Nanobody edits against a Chitinophagaceae ribonuclease P protein

The starting design is a nanobody modelled against the protein component of ribonuclease P from Chitinophagaceae, sitting across a surface of helix, strand and loop. Every structure and outcome described here is computed, and none has been measured. Residues are numbered sequentially along each chain, without an antibody numbering scheme.

Target sequence: MTAIKSPHSYGKKEKLKSRKQIGQLFSAGKTIVAFPLKAIYAWQQDAEETVQAGVTTSSRQFKKAVDRNRVKRILREAYRLNKPVLIESLQQKEKKLIIFFIFLGKELPVFEEVNDKMKYVLGKLVKEVVKISADETTATGT

Starting nanobody: QVQLVESGGGLVQAGGSLRLSCAASGSTDTIVFMGWYRQAPGKQRELVAAILDDEIIIYADSVKGRFTLSRDNAKNTVYLQMNSLKPEDTAVYYCNVYGEGNYWGQGTQVTVSS

The binder's V32, F33, L52 and Y98 gather around the target's F26, with Y98 also reaching K38, I40 and I102. CDR1 runs along the target's loop at S58 and R60. In CDR2, the acidic D53, D54 and E55 pair with the target's K72, R60 and R68 respectively, while I58 rests on the target's R19 and I22. Framework residues Y37, L47 and W104 cover the target helix around G23 and S27.

Round 1. I31Y in CDR1 and D53H in CDR2 are together predicted to be strongly deleterious. Before the edits, I31 lies against the target's R60 and hydrogen-bonds through its backbone to S58, while D53 forms a salt bridge with the target's K72. The variant cannot be placed on the target with confidence. Added bulk at either position could be responsible, and the pair does not tell us which.

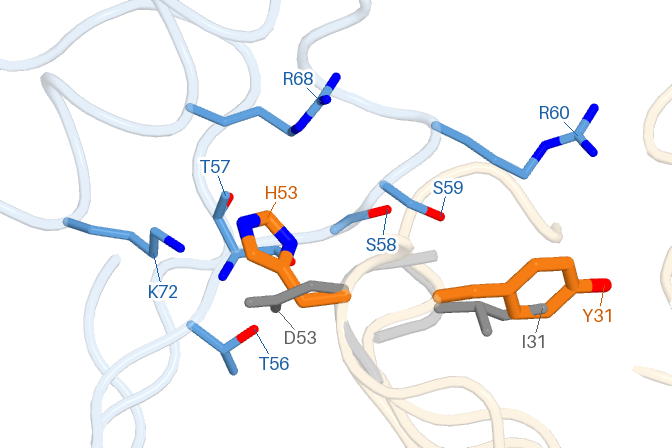
Binder edits D53H and I31Y near the target's T56 to R60, R68 and K72, with old side chains gray, new ones orange and target residues blue. In every panel, a dashed line is a polar contact in that particular model; the text goes by what most predictions agree on, which may be fewer bonds.

Round 2. With G101A in CDR3, predicted binding is essentially unchanged. Glycine and alanine alike only graze the target's K38, so the added methyl group seems to find nothing to grip or disturb. The starting design remains the running best.

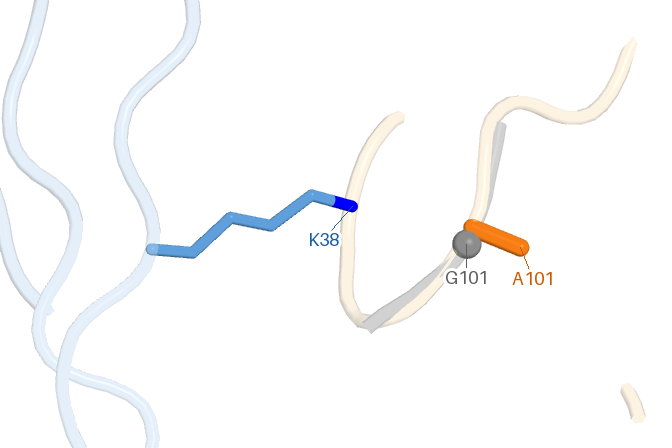
Binder edit G101A beside the target's K38.

Round 3. L52N in CDR2 ranks far lower. Leucine sits against the target's F26 and F100, whereas the asparagine variant has no reliable modelled placement. The side chains are similar in size, which suggests that the problem is a polar amide facing aromatic rings that suit a hydrocarbon.

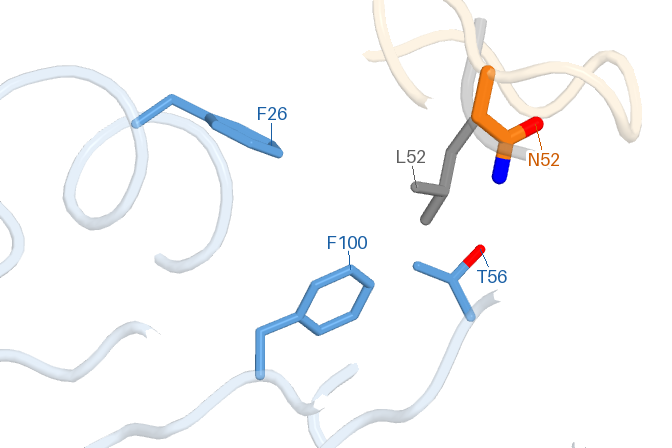
Binder edit L52N with the target's F26, T56 and F100.

Round 4. Combining M34E in CDR1 with E100Y in CDR3 gives higher predicted affinity. M34 hardly reaches the target's R60, but E34 forms a salt bridge with it, while the binder's D54 loses its own bridge to that arginine. Y100 keeps the backbone hydrogen bond to the target's K38 and adds a ring against the target's F35 and L104, a more natural partner for those nonpolar residues than glutamate. Either edit or both may supply the gain, and both enter the running best.

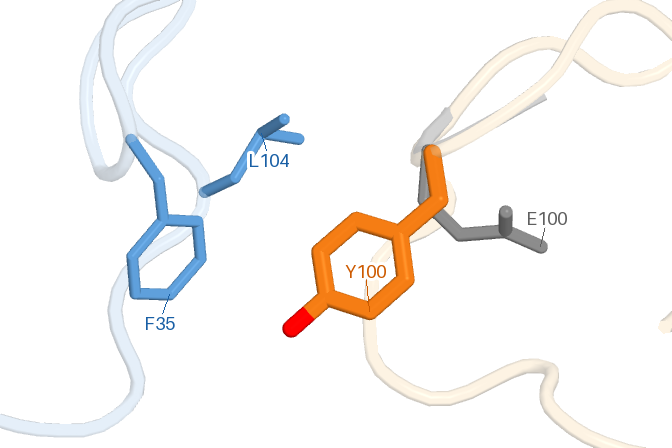
Binder edit E100Y with the target's F35 and L104.

Round 5. D53S in CDR2 is predicted to be beneficial. It gives up the salt bridge to the target's K72, leaving a serine that only brushes T56 and K72. These contacts do not explain the gain, although a small neutral side chain may be easier to accommodate here than a carboxylate. S53 is carried forward.

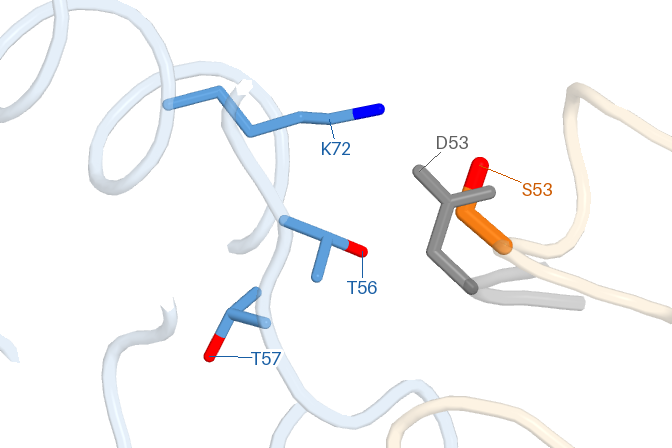
Binder edit D53S with the target's T56, T57 and K72.

Round 6. The variant carrying F33L, E55L and G99A, one in each CDR, is predicted to bind much more weakly. L33 still meets the target's F26, but without an aromatic ring. E55, which in the running best pairs with the target's K72, becomes a leucine that only skims S59. A99, like the glycine, has little contact with the target's K38 and L104. Lost ring packing, lost charge and a less flexible CDR3 backbone are all possible causes.

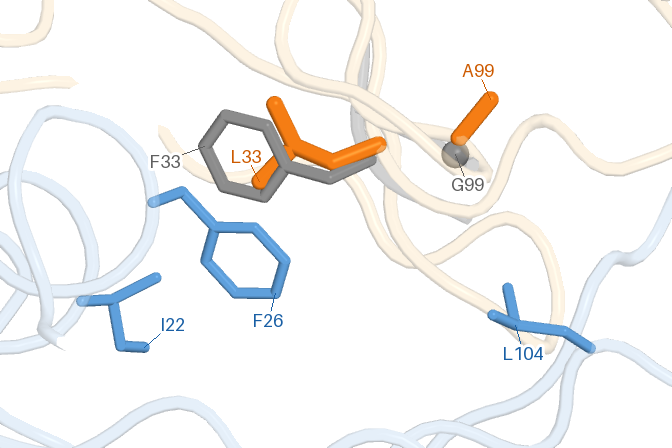
Binder edits F33L and G99A with the target's I22, F26 and L104.

Round 7. Predicted binding is sharply reduced by V32W, L52F and S53D together. V32 had nestled among the target's T56, T57, S58 and I102, and L52 against F26, T56 and F100, with S53 lightly touching T56 and K72. No dependable complex emerges for the variant. Larger rings may overfill these sites, and S53D also reverses the edit from round 5, so the cause cannot be assigned to one change.

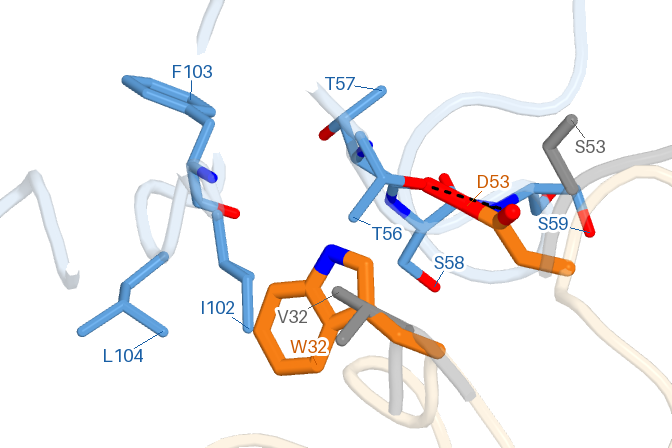
Binder edits V32W and S53D with the target's T56 to S59 and I102 to L104.

Round 8. T28I and T30I in CDR1, with N102V in CDR3, rank lower. Position 28 stays at the fringe of the target's R60, while I30 gains packing against the target's S58, Q61, L104 and K106. Valine, however, cannot reproduce the hydrogen bonds from N102 to the target backbone at F26 and S27, and it only grazes K38. The backbone hydrogen bonds from the binder's D29 to S58 and Y100 to K38 also disappear. The new packing apparently fails to repay these polar losses.

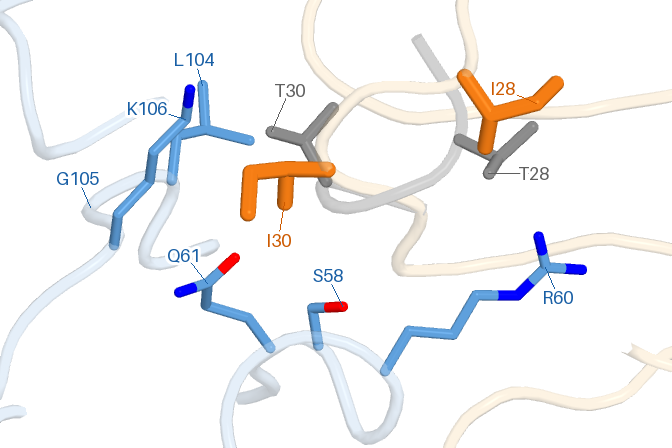
Binder edits T30I and T28I with the target's S58, R60, Q61 and L104 to K106.

Round 9. With I31F in CDR1 and I56K and I58L in CDR2, the design is predicted to bind more tightly. F31 keeps the backbone hydrogen bond to the target's S58 and still lies on R60, where a flat ring could suit the arginine's planar end. L58 covers the target's R19 and I22 as isoleucine did, and position 56 has no consistent target contact before or after. Since the partners are the same, the source of the gain is unclear. All three edits join the running best.

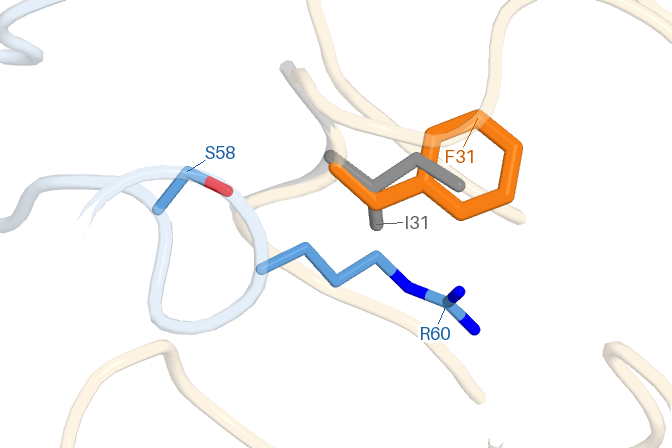
Binder edit I31F with the target's S58 and R60.

Round 10. E34Q in CDR1 is predicted to be highly deleterious. The salt bridge to the target's R60 gives way to a glancing contact, and the binder's L52 loses its packing on the target's F26. Glutamine has nearly the shape of glutamate without the charge, so the charge probably matters here and may help seat the neighbouring loop.

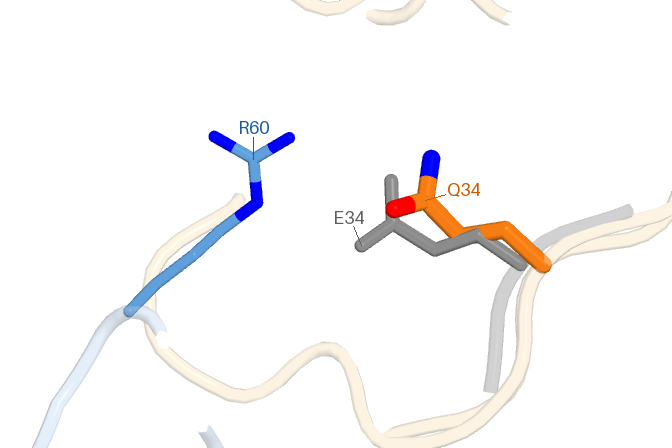
Binder edit E34Q beside the target's R60.

Round 11. E55L in CDR2 is predicted to be neutral, and the running best keeps E55. In this design the glutamate only brushes the target's S59, and leucine does little more at S59 and R68. The edit may not have been equally harmless in round 6, where it removed a salt bridge.

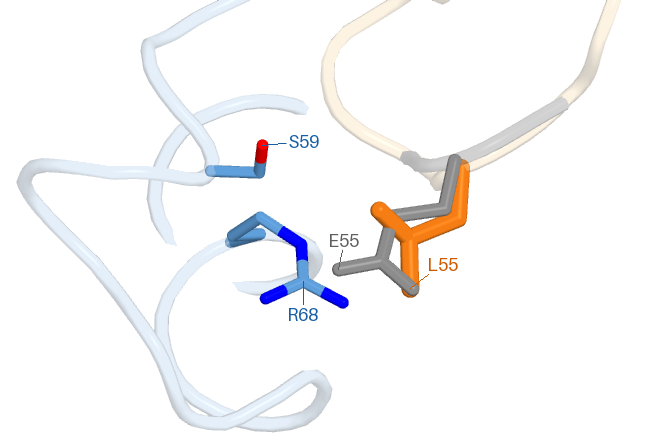
Binder edit E55L with the target's S59 and R68.

Round 12. Predicted affinity is much lower for T28Y in CDR1 paired with L58D in CDR2. Tyrosine, like threonine, scarcely touches the target's R60. D58 still lies against the target's R19, but forms no salt bridge and loses the contact with I22, while the binder's E55 settles against S59. Lost nonpolar packing is the likelier explanation, though L58D is not tested alone.

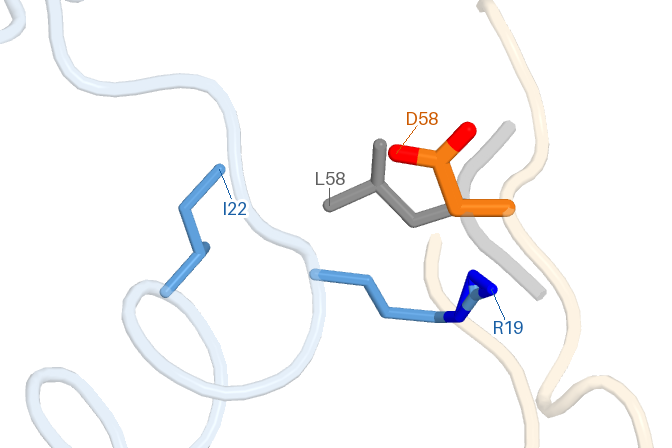
Binder edit L58D with the target's R19 and I22.

Round 13. S53Y in CDR2 leaves predicted binding greatly reduced. In the running best, serine now hydrogen-bonds to the target's T56 and the backbone of T57. Tyrosine instead packs against the target's T56 and F100, hydrogen-bonds to R19 and makes a backbone hydrogen bond to S59. The binder's T28, E55 and G99 gain contacts, but its L52 leaves the target's F26, L58 leaves I22 and R71 loses its hydrogen bond to S59. The large ring seems to win its contacts by displacing more useful ones.

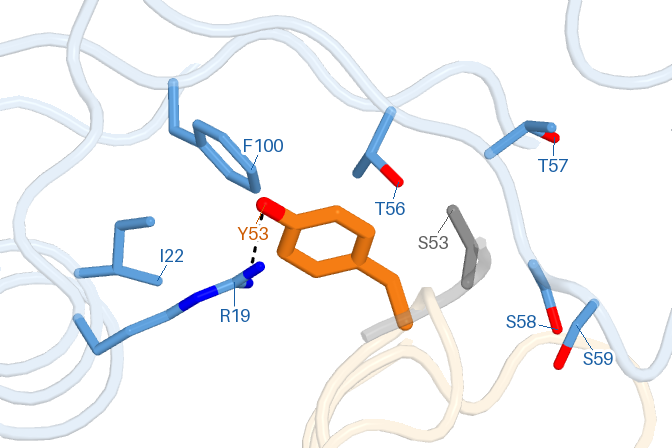
Binder edit S53Y with the target's R19, I22, T56 to S59 and F100.

Round 14. N96I and Y100F, both in CDR3, are jointly predicted to be deleterious. Position 96 barely reaches the target's F26 in either form, and F100 keeps the tyrosine's packing on the target's F35 and L104 and its backbone bond to K38. Elsewhere, the binder's G99 gains a backbone hydrogen bond to K38, but its Y37 loses the bond to the target's S27 backbone and N102 loses those to F26 and S27. This suggests a shift against the helix, which either edit could cause.

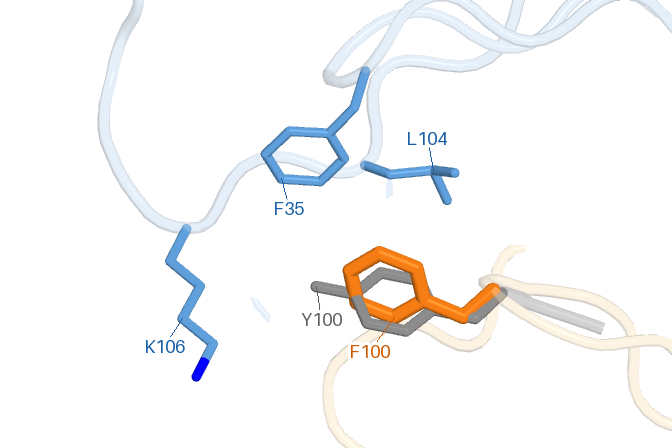
Binder edit Y100F with the target's F35, L104 and K106.

Round 15. L52N in CDR2 combined with G99Y in CDR3 ranks far lower. N52 leaves the target's F26 and only skims S59, while Y99 hardly touches the target's L104. The binder's F33 and E55 gain packing on I22 and S59, but its V32 loses T56, Y98 loses I40 and Y37 loses its hydrogen bond to the S27 backbone. Given round 3, L52N could account for the drop, leaving the effect of G99Y unknown.

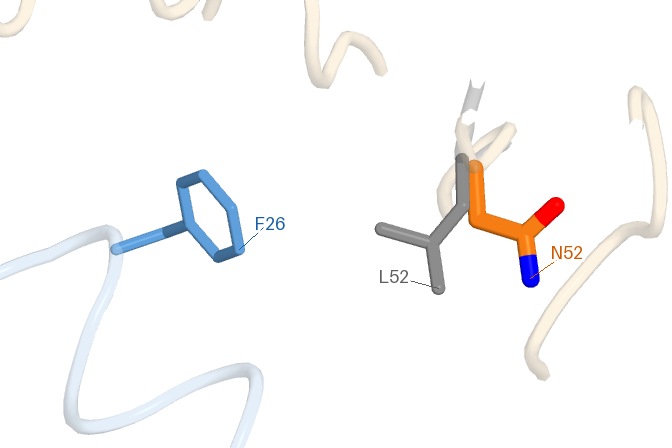
Binder edit L52N beside the target's F26.

The best design overall comes from round 9 and carries I31F, M34E, D53S, I56K, I58L and E100Y. It ranks far higher than the start, and its interface is predicted with confidence.

Final nanobody: QVQLVESGGGLVQAGGSLRLSCAASGSTDTFVFEGWYRQAPGKQRELVAAILSDEKILYADSVKGRFTLSRDNAKNTVYLQMNSLKPEDTAVYYCNVYGYGNYWGQGTQVTVSS

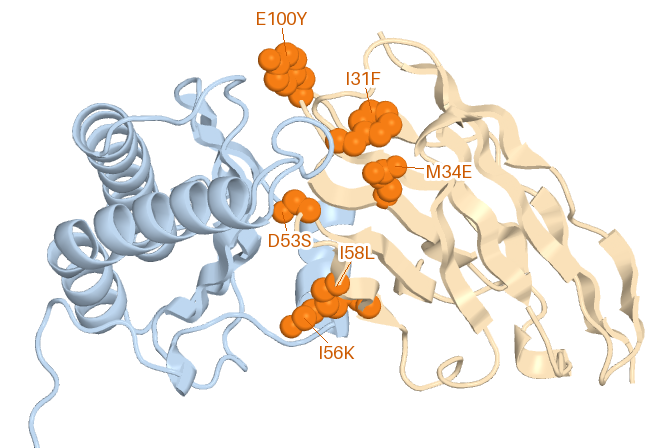
The whole final complex, with the target pale blue, the binder pale orange and the side chains that differ from the start as orange spheres.

The predictions favor a binder that covers the target's F26 and the adjoining strands with nonpolar side chains, here V32, F33, L52 and Y98. The clearest preferences, each backed by a lone edit, are leucine over asparagine at binder position 52, a negative charge at 34 facing the target's R60, and a small neutral serine at 53 beside the target's T56 and T57.

Grouped edits give more tentative support to an aromatic ring at binder position 31 against the target's R60, tyrosine at 100 against F35 and L104, and an aliphatic side chain at 58 against R19 and I22. They also favor preserving the hydrogen bonds from the binder's Y37 and N102 to the target's helix backbone. The binder tolerates alanine at 101 and, in the final design, leucine at 55.

The predictions argue against a polar amide at binder position 52, a bulky ring at 53 and losing the charge at 34. They also caution against adding acids simply because the target is basic: removing the salt bridge at 53 raises predicted affinity, and the variant with aspartate at 58 ranks far lower.